The starting design is a 121-residue nanobody (VHH) modelled against a NADAR family protein from Actinomycetes, where it sits mostly on loops.

Target sequence: MDTTETTETKAAATAQARSAGPADGPRSVAELTAAAARGERLKYVYFWGHQPPRGGGGVGASCFSQWWPSPFSVDGTVYATAEHWMMAGKARLFGDAEAEARAIAATHPKQAKDAGRSVRGFDDELWRRHRFDLVVEGSVHKFAQDPELCAYLLGTGDRVLVEASPLDRIWGIGLAADDEAAQDPARWRGLNLLGFALMEARQRLAETGQGAGAAGSAR

Starting design: QVQLVESGGGLVQPGGSLRLSCAASGFNFRMTAINWVRQPPGKGLEWVSGINSDGSSKTYADSVEGRFTIIRDNDKKMVYLQMTSLKTEDTAVYYCARYGGYDDIYGFAHEGQGTQVTVSS

Folding the sequences together gives this model.
Amino acid sequence: MDTTETTETKAAATAQARSAGPADGPRSVAELTAAAARGERLKYVYFWGHQPPRGGGGVGASCFSQWWPSPFSVDGTVYATAEHWMMAGKARLFGDAEAEARAIAATHPKQAKDAGRSVRGFDDELWRRHRFDLVVEGSVHKFAQDPELCAYLLGTGDRVLVEASPLDRIWGIGLAADDEAAQDPARWRGLNLLGFALMEARQRLAETGQGAGAAGSAR
Amino acid sequence: QVQLVESGGGLVQPGGSLRLSCAASGFNFRMTAINWVRQPPGKGLEWVSGINSDGSSKTYADSVEGRFTIIRDNDKKMVYLQMTSLKTEDTAVYYCARYGGYDDIYGFAHEGQGTQVTVSS
């Protein structure tokens, strides 16, 4: 129990420290489009939403949602979802301790999001510079601390992870998965920052050997 | 296998009381926030109340604040919703979920069959 937690915490900390390594594939729409133009075969995993399958659940692509119920602990603080982590980190970036406490204490990711909307001293330019790395950091913790989630993420191999949200043009592609344009990165209407952040976290966890101790986990 | 099993629903008169139970298994309950959501007849899911992992934070929808109390027992892996001063508009199927939602594009998640609460003269 305690031994497993200590090992996973160490791996997550090591992964955070190695953020400077070169990416093992595309990390932007521009890079994806260039790779496709060179004739590289790109395989995609589309996700949107955080609801389990009707009638019962397993781990599937919905676990990539920032709202998936994926608690993890960092320095003794439990974050109920990746959204809680992101909104607490936003509040911390701008020195708003009250909003940070509200985000952490939120019982639902919507409440954490609302706490993030209320952050005092918000500067959009500063947020845009830090938000990607913050989500990468949270994703490393989220997936390192749940063996089934970690196995699922690593099991996506080198596939491009795509948030097919018709309404989110920053974290997603601004298109639903069943839209024909979603299959062509040149036609995407969003930046897919969540997808790329997950791919960065996937690479870091694979490099730290996160899956080395689990028989039959990664594929 | 994740399971959340709701129970304790029934028929009550306005002003009455009822206690709902949620039995959890198959996931790390002690680290998980739990929410109650409900589905009124012919309507979508609406969030009712939530409780964080150690019970230090409890939240309520405006429509139920002061009347409902959420409680958790981490040793028994149980969450309860104590309902008092019930109104006809509280009639719904109630679900516990690892997160409850609001009416937005991400929707609600529930994993159980729910329990029916009917408030009627």

Residues are numbered sequentially along each chain, not by an antibody scheme. Binder Met31 lies against target Pro71, Phe72 and Val78, while binder Arg98 and Tyr99 meet target Pro69. Binder Asn35, Ser57, Thr59, Gly100 and Tyr102 form hydrogen bonds along the target stretch from Ala105 to Gln111, and the far end of the third binding loop, CDR3, reaches target His50 to Pro52. All structures and binding effects described here are predicted by computation rather than measured.

## Variant 1

Problem: What does G100A+I105M, in CDR3, do to the starting design?

Solution: Predicted affinity is lower. The backbone of binder Gly100 hydrogen-bonds to target His108, whereas Ala100 only grazes it. Binder Met105 rests more fully on target Trp48 than Ile105 does. The lost bond may outweigh that packing, though neither mutation is tested alone.

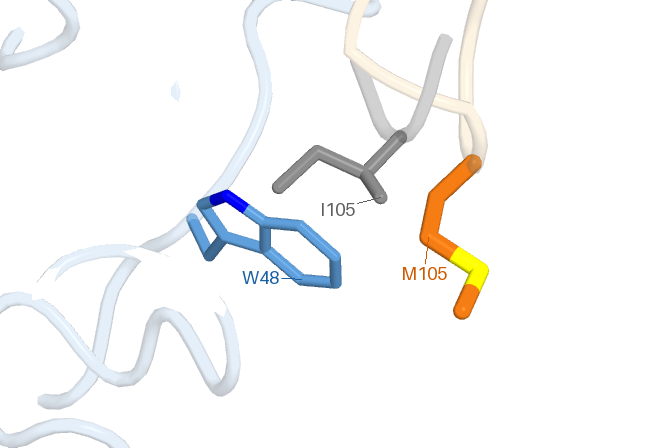
I105M beside target Trp48, with the old binder laid onto the new pose, the old side chain gray, the new one orange and the target blue. Dashes in these pictures mark polar contacts in a single prediction; some don't hold up in repeat predictions, and the text doesn't count them.

## Variant 2

Problem: How does the starting design respond to M31V+I51V?

Solution: Predicted affinity is far lower, and no reliable pose emerges. Valine may be too short to replace binder Met31 across target Pro71, Phe72 and Val78. Binder Ile51 only brushes target Thr107, but shortening it could disturb the nanobody's own packing.

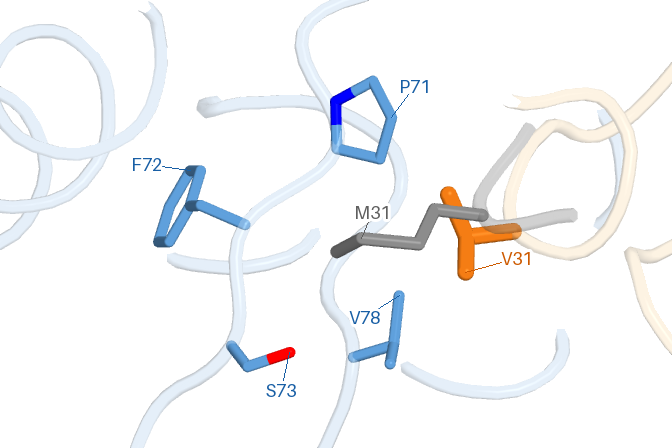
M31V with target Pro71, Phe72, Ser73 and Val78.

## Variant 3

Problem: What follows from R98W+Y99T, at the base of CDR3?

Solution: The pair gives much lower predicted affinity and an uncertain placement. Both original residues lean on target Pro69, and Tyr99 also on target Pro109. Aromatic rings stack well against proline, so losing the tyrosine is a plausible cause, as is crowding by tryptophan.

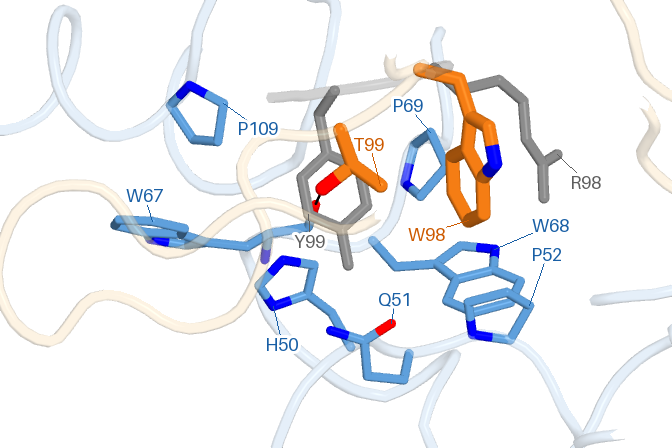
R98W+Y99T with target residues including Trp68, Pro69 and Pro109.

## Variant 4

Problem: How does S53R+A109G fare?

Solution: Predicted affinity is far lower, with no dependable pose to inspect. Binder Ser53 originally skims target Val78, and binder Ala109 rests on target Gln51. Arginine adds bulk and charge beside a nonpolar residue, while glycine removes a methyl group and may loosen CDR3. Either could be responsible.

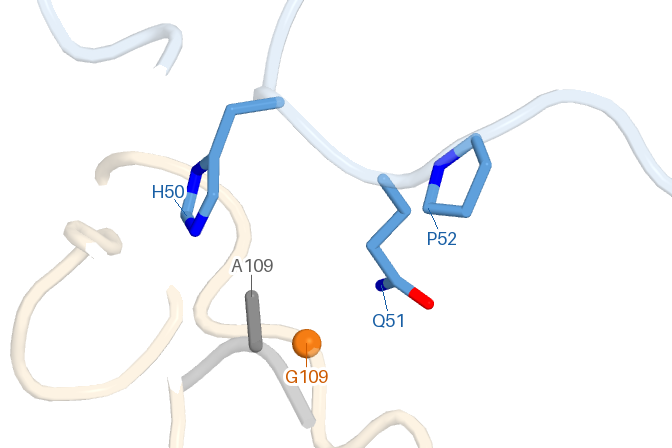
A109G with target His50, Gln51 and Pro52.

## Variant 5

Problem: What is the effect of A33I, in CDR1?

Solution: Predicted affinity is about the same. Binder Ile33 keeps alanine's contact with target Thr107 and reaches target Ala80, but binder Asn35 loses its hydrogen bond to the Thr107 backbone. Gain and loss may cancel, and the start remains the best design so far.

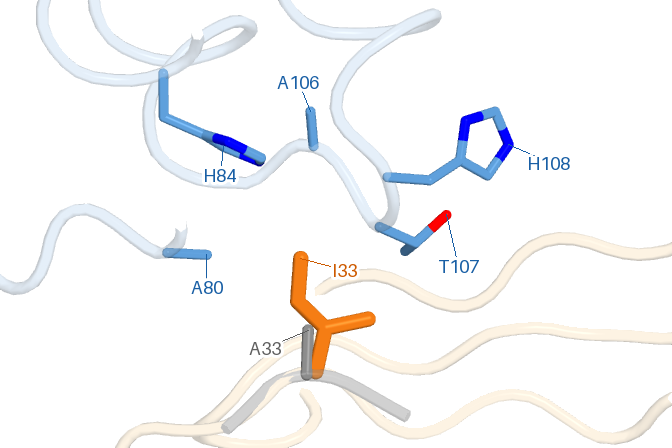
A33I with target Ala80, His84, Ala106, Thr107 and His108.

## Variant 6

Problem: What does T32Y+A33I do to the starting design?

Solution: Predicted affinity is much higher, making this the best design so far and the base for what follows. Where binder Thr32 only grazes target Pro71, Tyr32 lies against both Pro69 and Pro71. Binder Ile33 again meets target Ala80 and Thr107, and binder Asn52 gains a hydrogen bond to the target's Ala105 backbone. The binder gives up the Asn35 bond, along with the packing of Arg98 on target Pro69 and Tyr102 on target Lys110. Since A33I alone changes little, T32Y appears decisive, at least alongside Ile33, probably by laying a ring over the prolines.

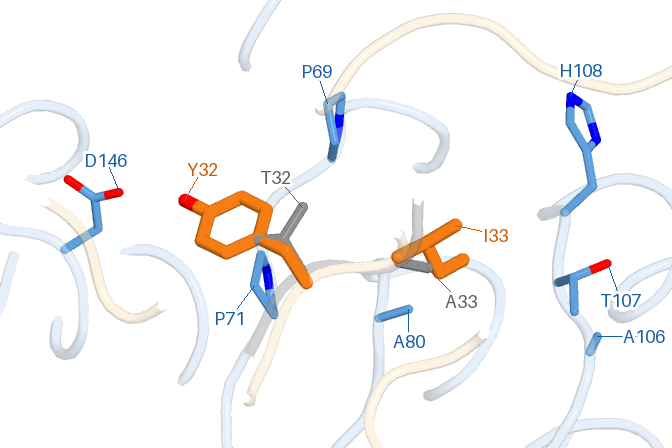
T32Y+A33I with target residues including Pro69, Pro71, Ala80 and Thr107.

## Variant 7

Problem: What happens when G26S+S53R is added?

Solution: It leaves predicted affinity far lower. Binder position 26 has no lasting target contact either way. Binder Arg53 presses on target Val78, while binder Met31 loses target Phe72, suggesting that arginine crowds their shared patch. G26S may also contribute by altering the loop's shape.

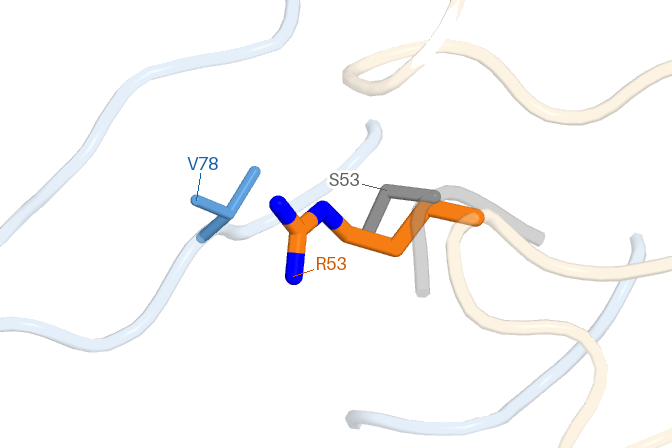
S53R beside target Val78.

## Variant 8

Problem: How does R98K+Y99L compare with the best design so far?

Solution: Its predicted affinity is much lower, and the nanobody shifts on the target. Binder Lys98 loses arginine's faint contact with target Pro69. Binder Leu99 still meets that proline, but may not hold the pose as a flat ring does. The two effects cannot be separated here.

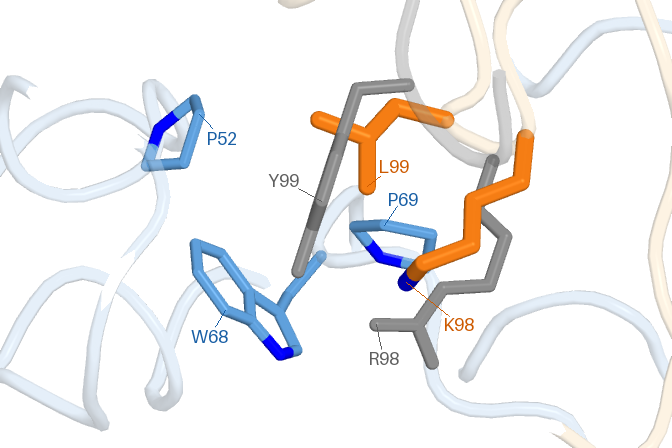
R98K+Y99L with target Pro52, Trp68 and Pro69.

## Variant 9

Problem: What comes of Y32F, which removes a hydroxyl group?

Solution: Predicted affinity is essentially unchanged, and Tyr32 stays. Binder Phe32 covers target Pro69 and Pro71 as tyrosine does, and binder Tyr102 regains target Lys110. The ring, more than the hydroxyl, seems to be what counts.

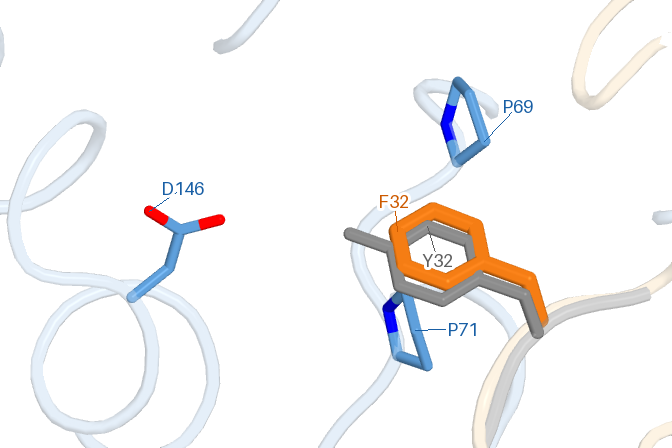
Y32F with target Pro69, Pro71 and Asp146.

## Variant 10

Problem: What does N28S, in CDR1, do?

Solution: Predicted affinity holds roughly level, and the mutation is not kept. Neither asparagine nor serine at binder position 28 engages the target consistently, which fits a site outside the interface.

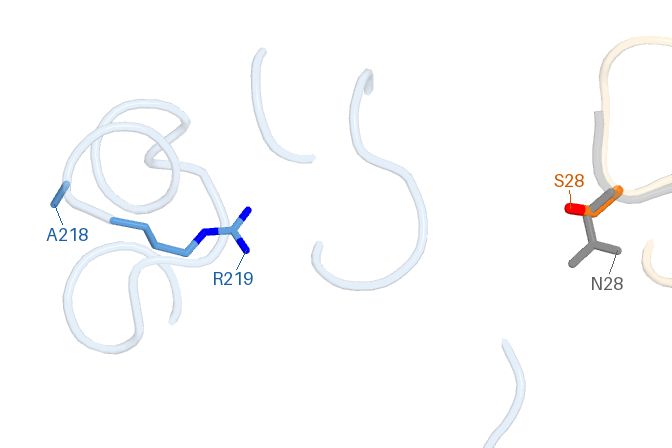
N28S with target Ala218 and Arg219.

## Variant 11

Problem: How does Y99R fare?

Solution: Predicted affinity is far lower, and the binder cannot be placed reliably. A flexible, charged chain replaces the ring that lies on target Pro69. This single mutation shows that binder position 99 matters in its own right, probably through aromatic packing.

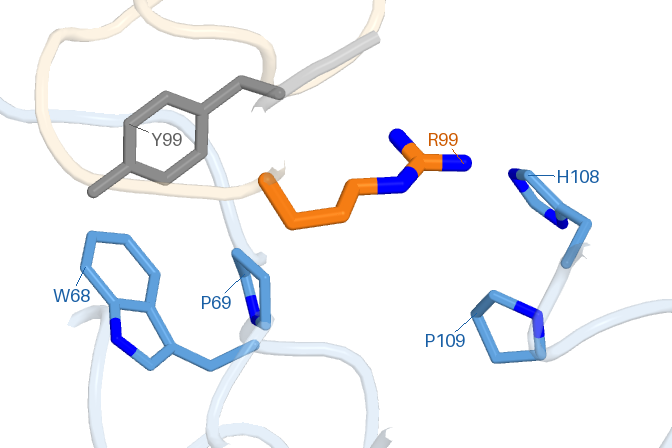
Y99R, with the variant laid onto the earlier design's pose, beside target Trp68, Pro69, His108 and Pro109.

## Variant 12

Problem: What is the result of S57I+Y99L?

Solution: Much lower predicted affinity results, with no trustworthy pose. Isoleucine lacks the hydroxyl of binder Ser57, which hydrogen-bonds to the target's Ala105 backbone, and leucine removes the ring from target Pro69. Both variants containing Y99L fare poorly, so the cost of S57I itself remains unknown.

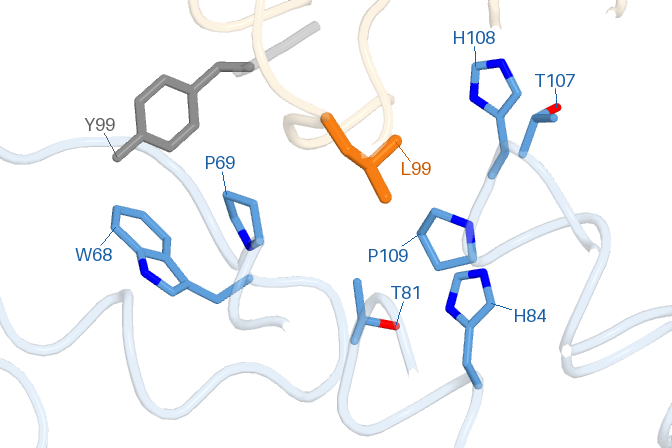
Y99L with target residues including Trp68, Pro69, His108 and Pro109.

## Variant 13

Problem: How does the design respond to N52V, in CDR2?

Solution: With valine, predicted affinity is far lower. Binder Asn52 hydrogen-bonds to the backbone of target Ala105, whereas Val52 sits against target Thr107. Nonpolar contact apparently cannot substitute for a polar partner to that backbone.

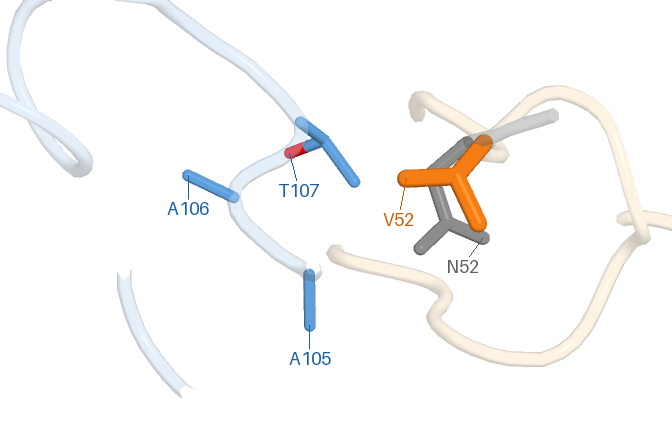
N52V with target Ala105, Ala106 and Thr107.

## Variant 14

Problem: What does S53T, which adds a methyl group, do?

Solution: Predicted affinity is much lower. Serine and threonine both merely brush target Val78, so the contacts do not explain it. Together with the arginine variants, it hints that binder position 53 tolerates little extra bulk.

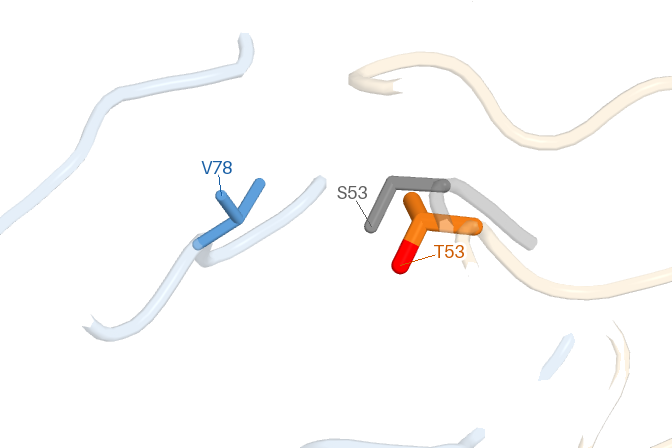
S53T beside target Val78.

## Variant 15

Problem: What follows from G26A+M31F?

Solution: This variant has far lower predicted affinity. Binder Met31 spans target Pro71, Phe72, Ser73 and Val78, while Phe31 retains only Pro71 and Val78. A rigid ring may follow this surface less well than flexible methionine. Binder position 26 stays clear of the target, though replacing its glycine could strain the loop.

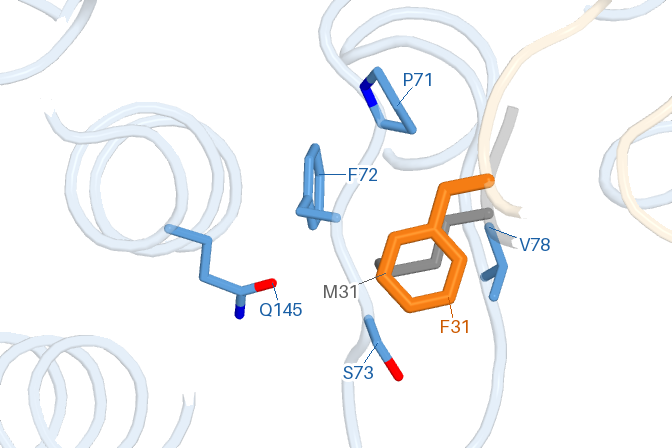
M31F with target Pro71, Phe72, Ser73, Val78 and Gln145.

## Variant 16

Problem: How does N28Y+Y106F compare with the best design so far?

Solution: Its predicted affinity is lower. Binder Phe106 keeps tyrosine's contact with target His50 and adds target Trp67, His108 and Lys110, while binder position 28 still makes no stable contact. The broader packing does not explain the decline, which could come from either mutation.

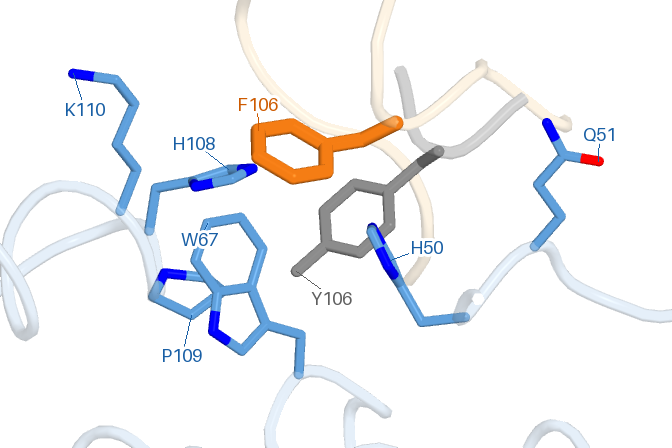
Y106F with target residues including His50, Trp67, His108 and Lys110.

## Variant 17

Problem: What is the effect of Y106D?

Solution: Predicted affinity is higher, and the mutation is kept. Binder Asp106 trades tyrosine's packing on target His50 for a hydrogen bond from its own backbone to target Gln51. Nearby, binder Asp104 now touches and hydrogen-bonds to target His108. The smaller, polar side chain may let CDR3 settle into a better arrangement.

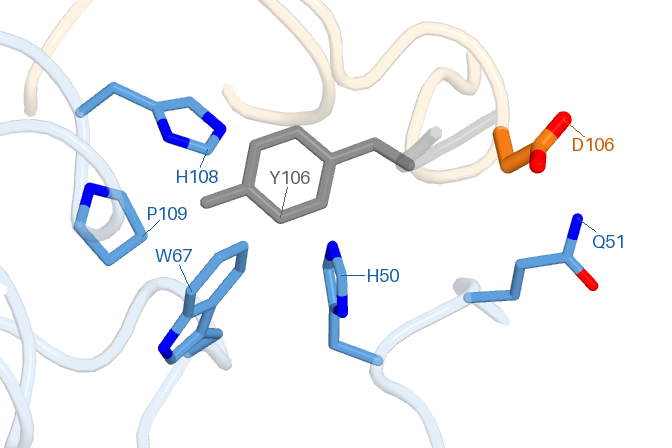
Y106D with target residues including His50, Gln51 and His108.

## What the predictions favor

The best design overall carries T32Y+A33I+Y106D. Its predicted affinity is far higher than the start's, and its interface is modelled with confidence.

Final design: QVQLVESGGGLVQPGGSLRLSCAASGFNFRMYIINWVRQPPGKGLEWVSGINSDGSSKTYADSVEGRFTIIRDNDKKMVYLQMTSLKTEDTAVYYCARYGGYDDIDGFAHEGQGTQVTVSS

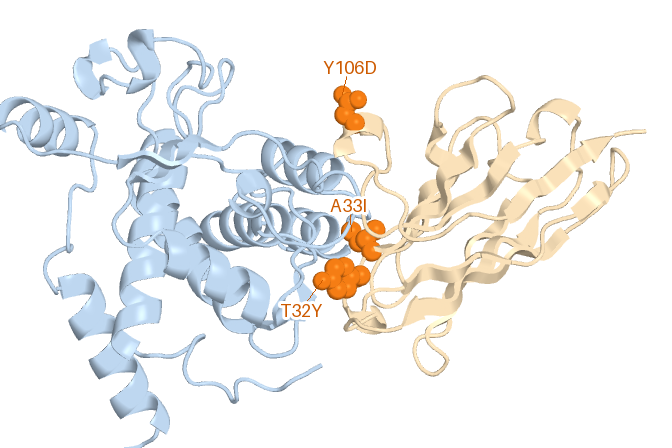
The final complex, with the target pale blue, the binder pale orange and side chains that differ from the start as orange spheres.

The predictions favor aromatic rings against the target's prolines: tyrosine or phenylalanine at binder position 32 over Pro69 and Pro71, and binder Tyr99 against Pro52, Trp68 and Pro69. Flexible, nonpolar binder Met31 suits the target patch around Phe72 and Val78, while binder Ile33 fits beside target Ala80 and Thr107 but adds little alone.

Around this core they favor polar partners: binder Asn52 and Ser57 for the target's Ala105 backbone, Thr59 for target Thr107, and Asp104 for target His50 and His108. Binder Tyr102 covers target His108, Lys110 and Gln111. Small serine is preferred at binder position 53, and aspartate over tyrosine at 106.

The clearest things to avoid in the binder are losing the ring at 99, making 52 nonpolar and enlarging 53. Replacing Met31 also looks unfavorable, although that evidence comes only from paired mutations.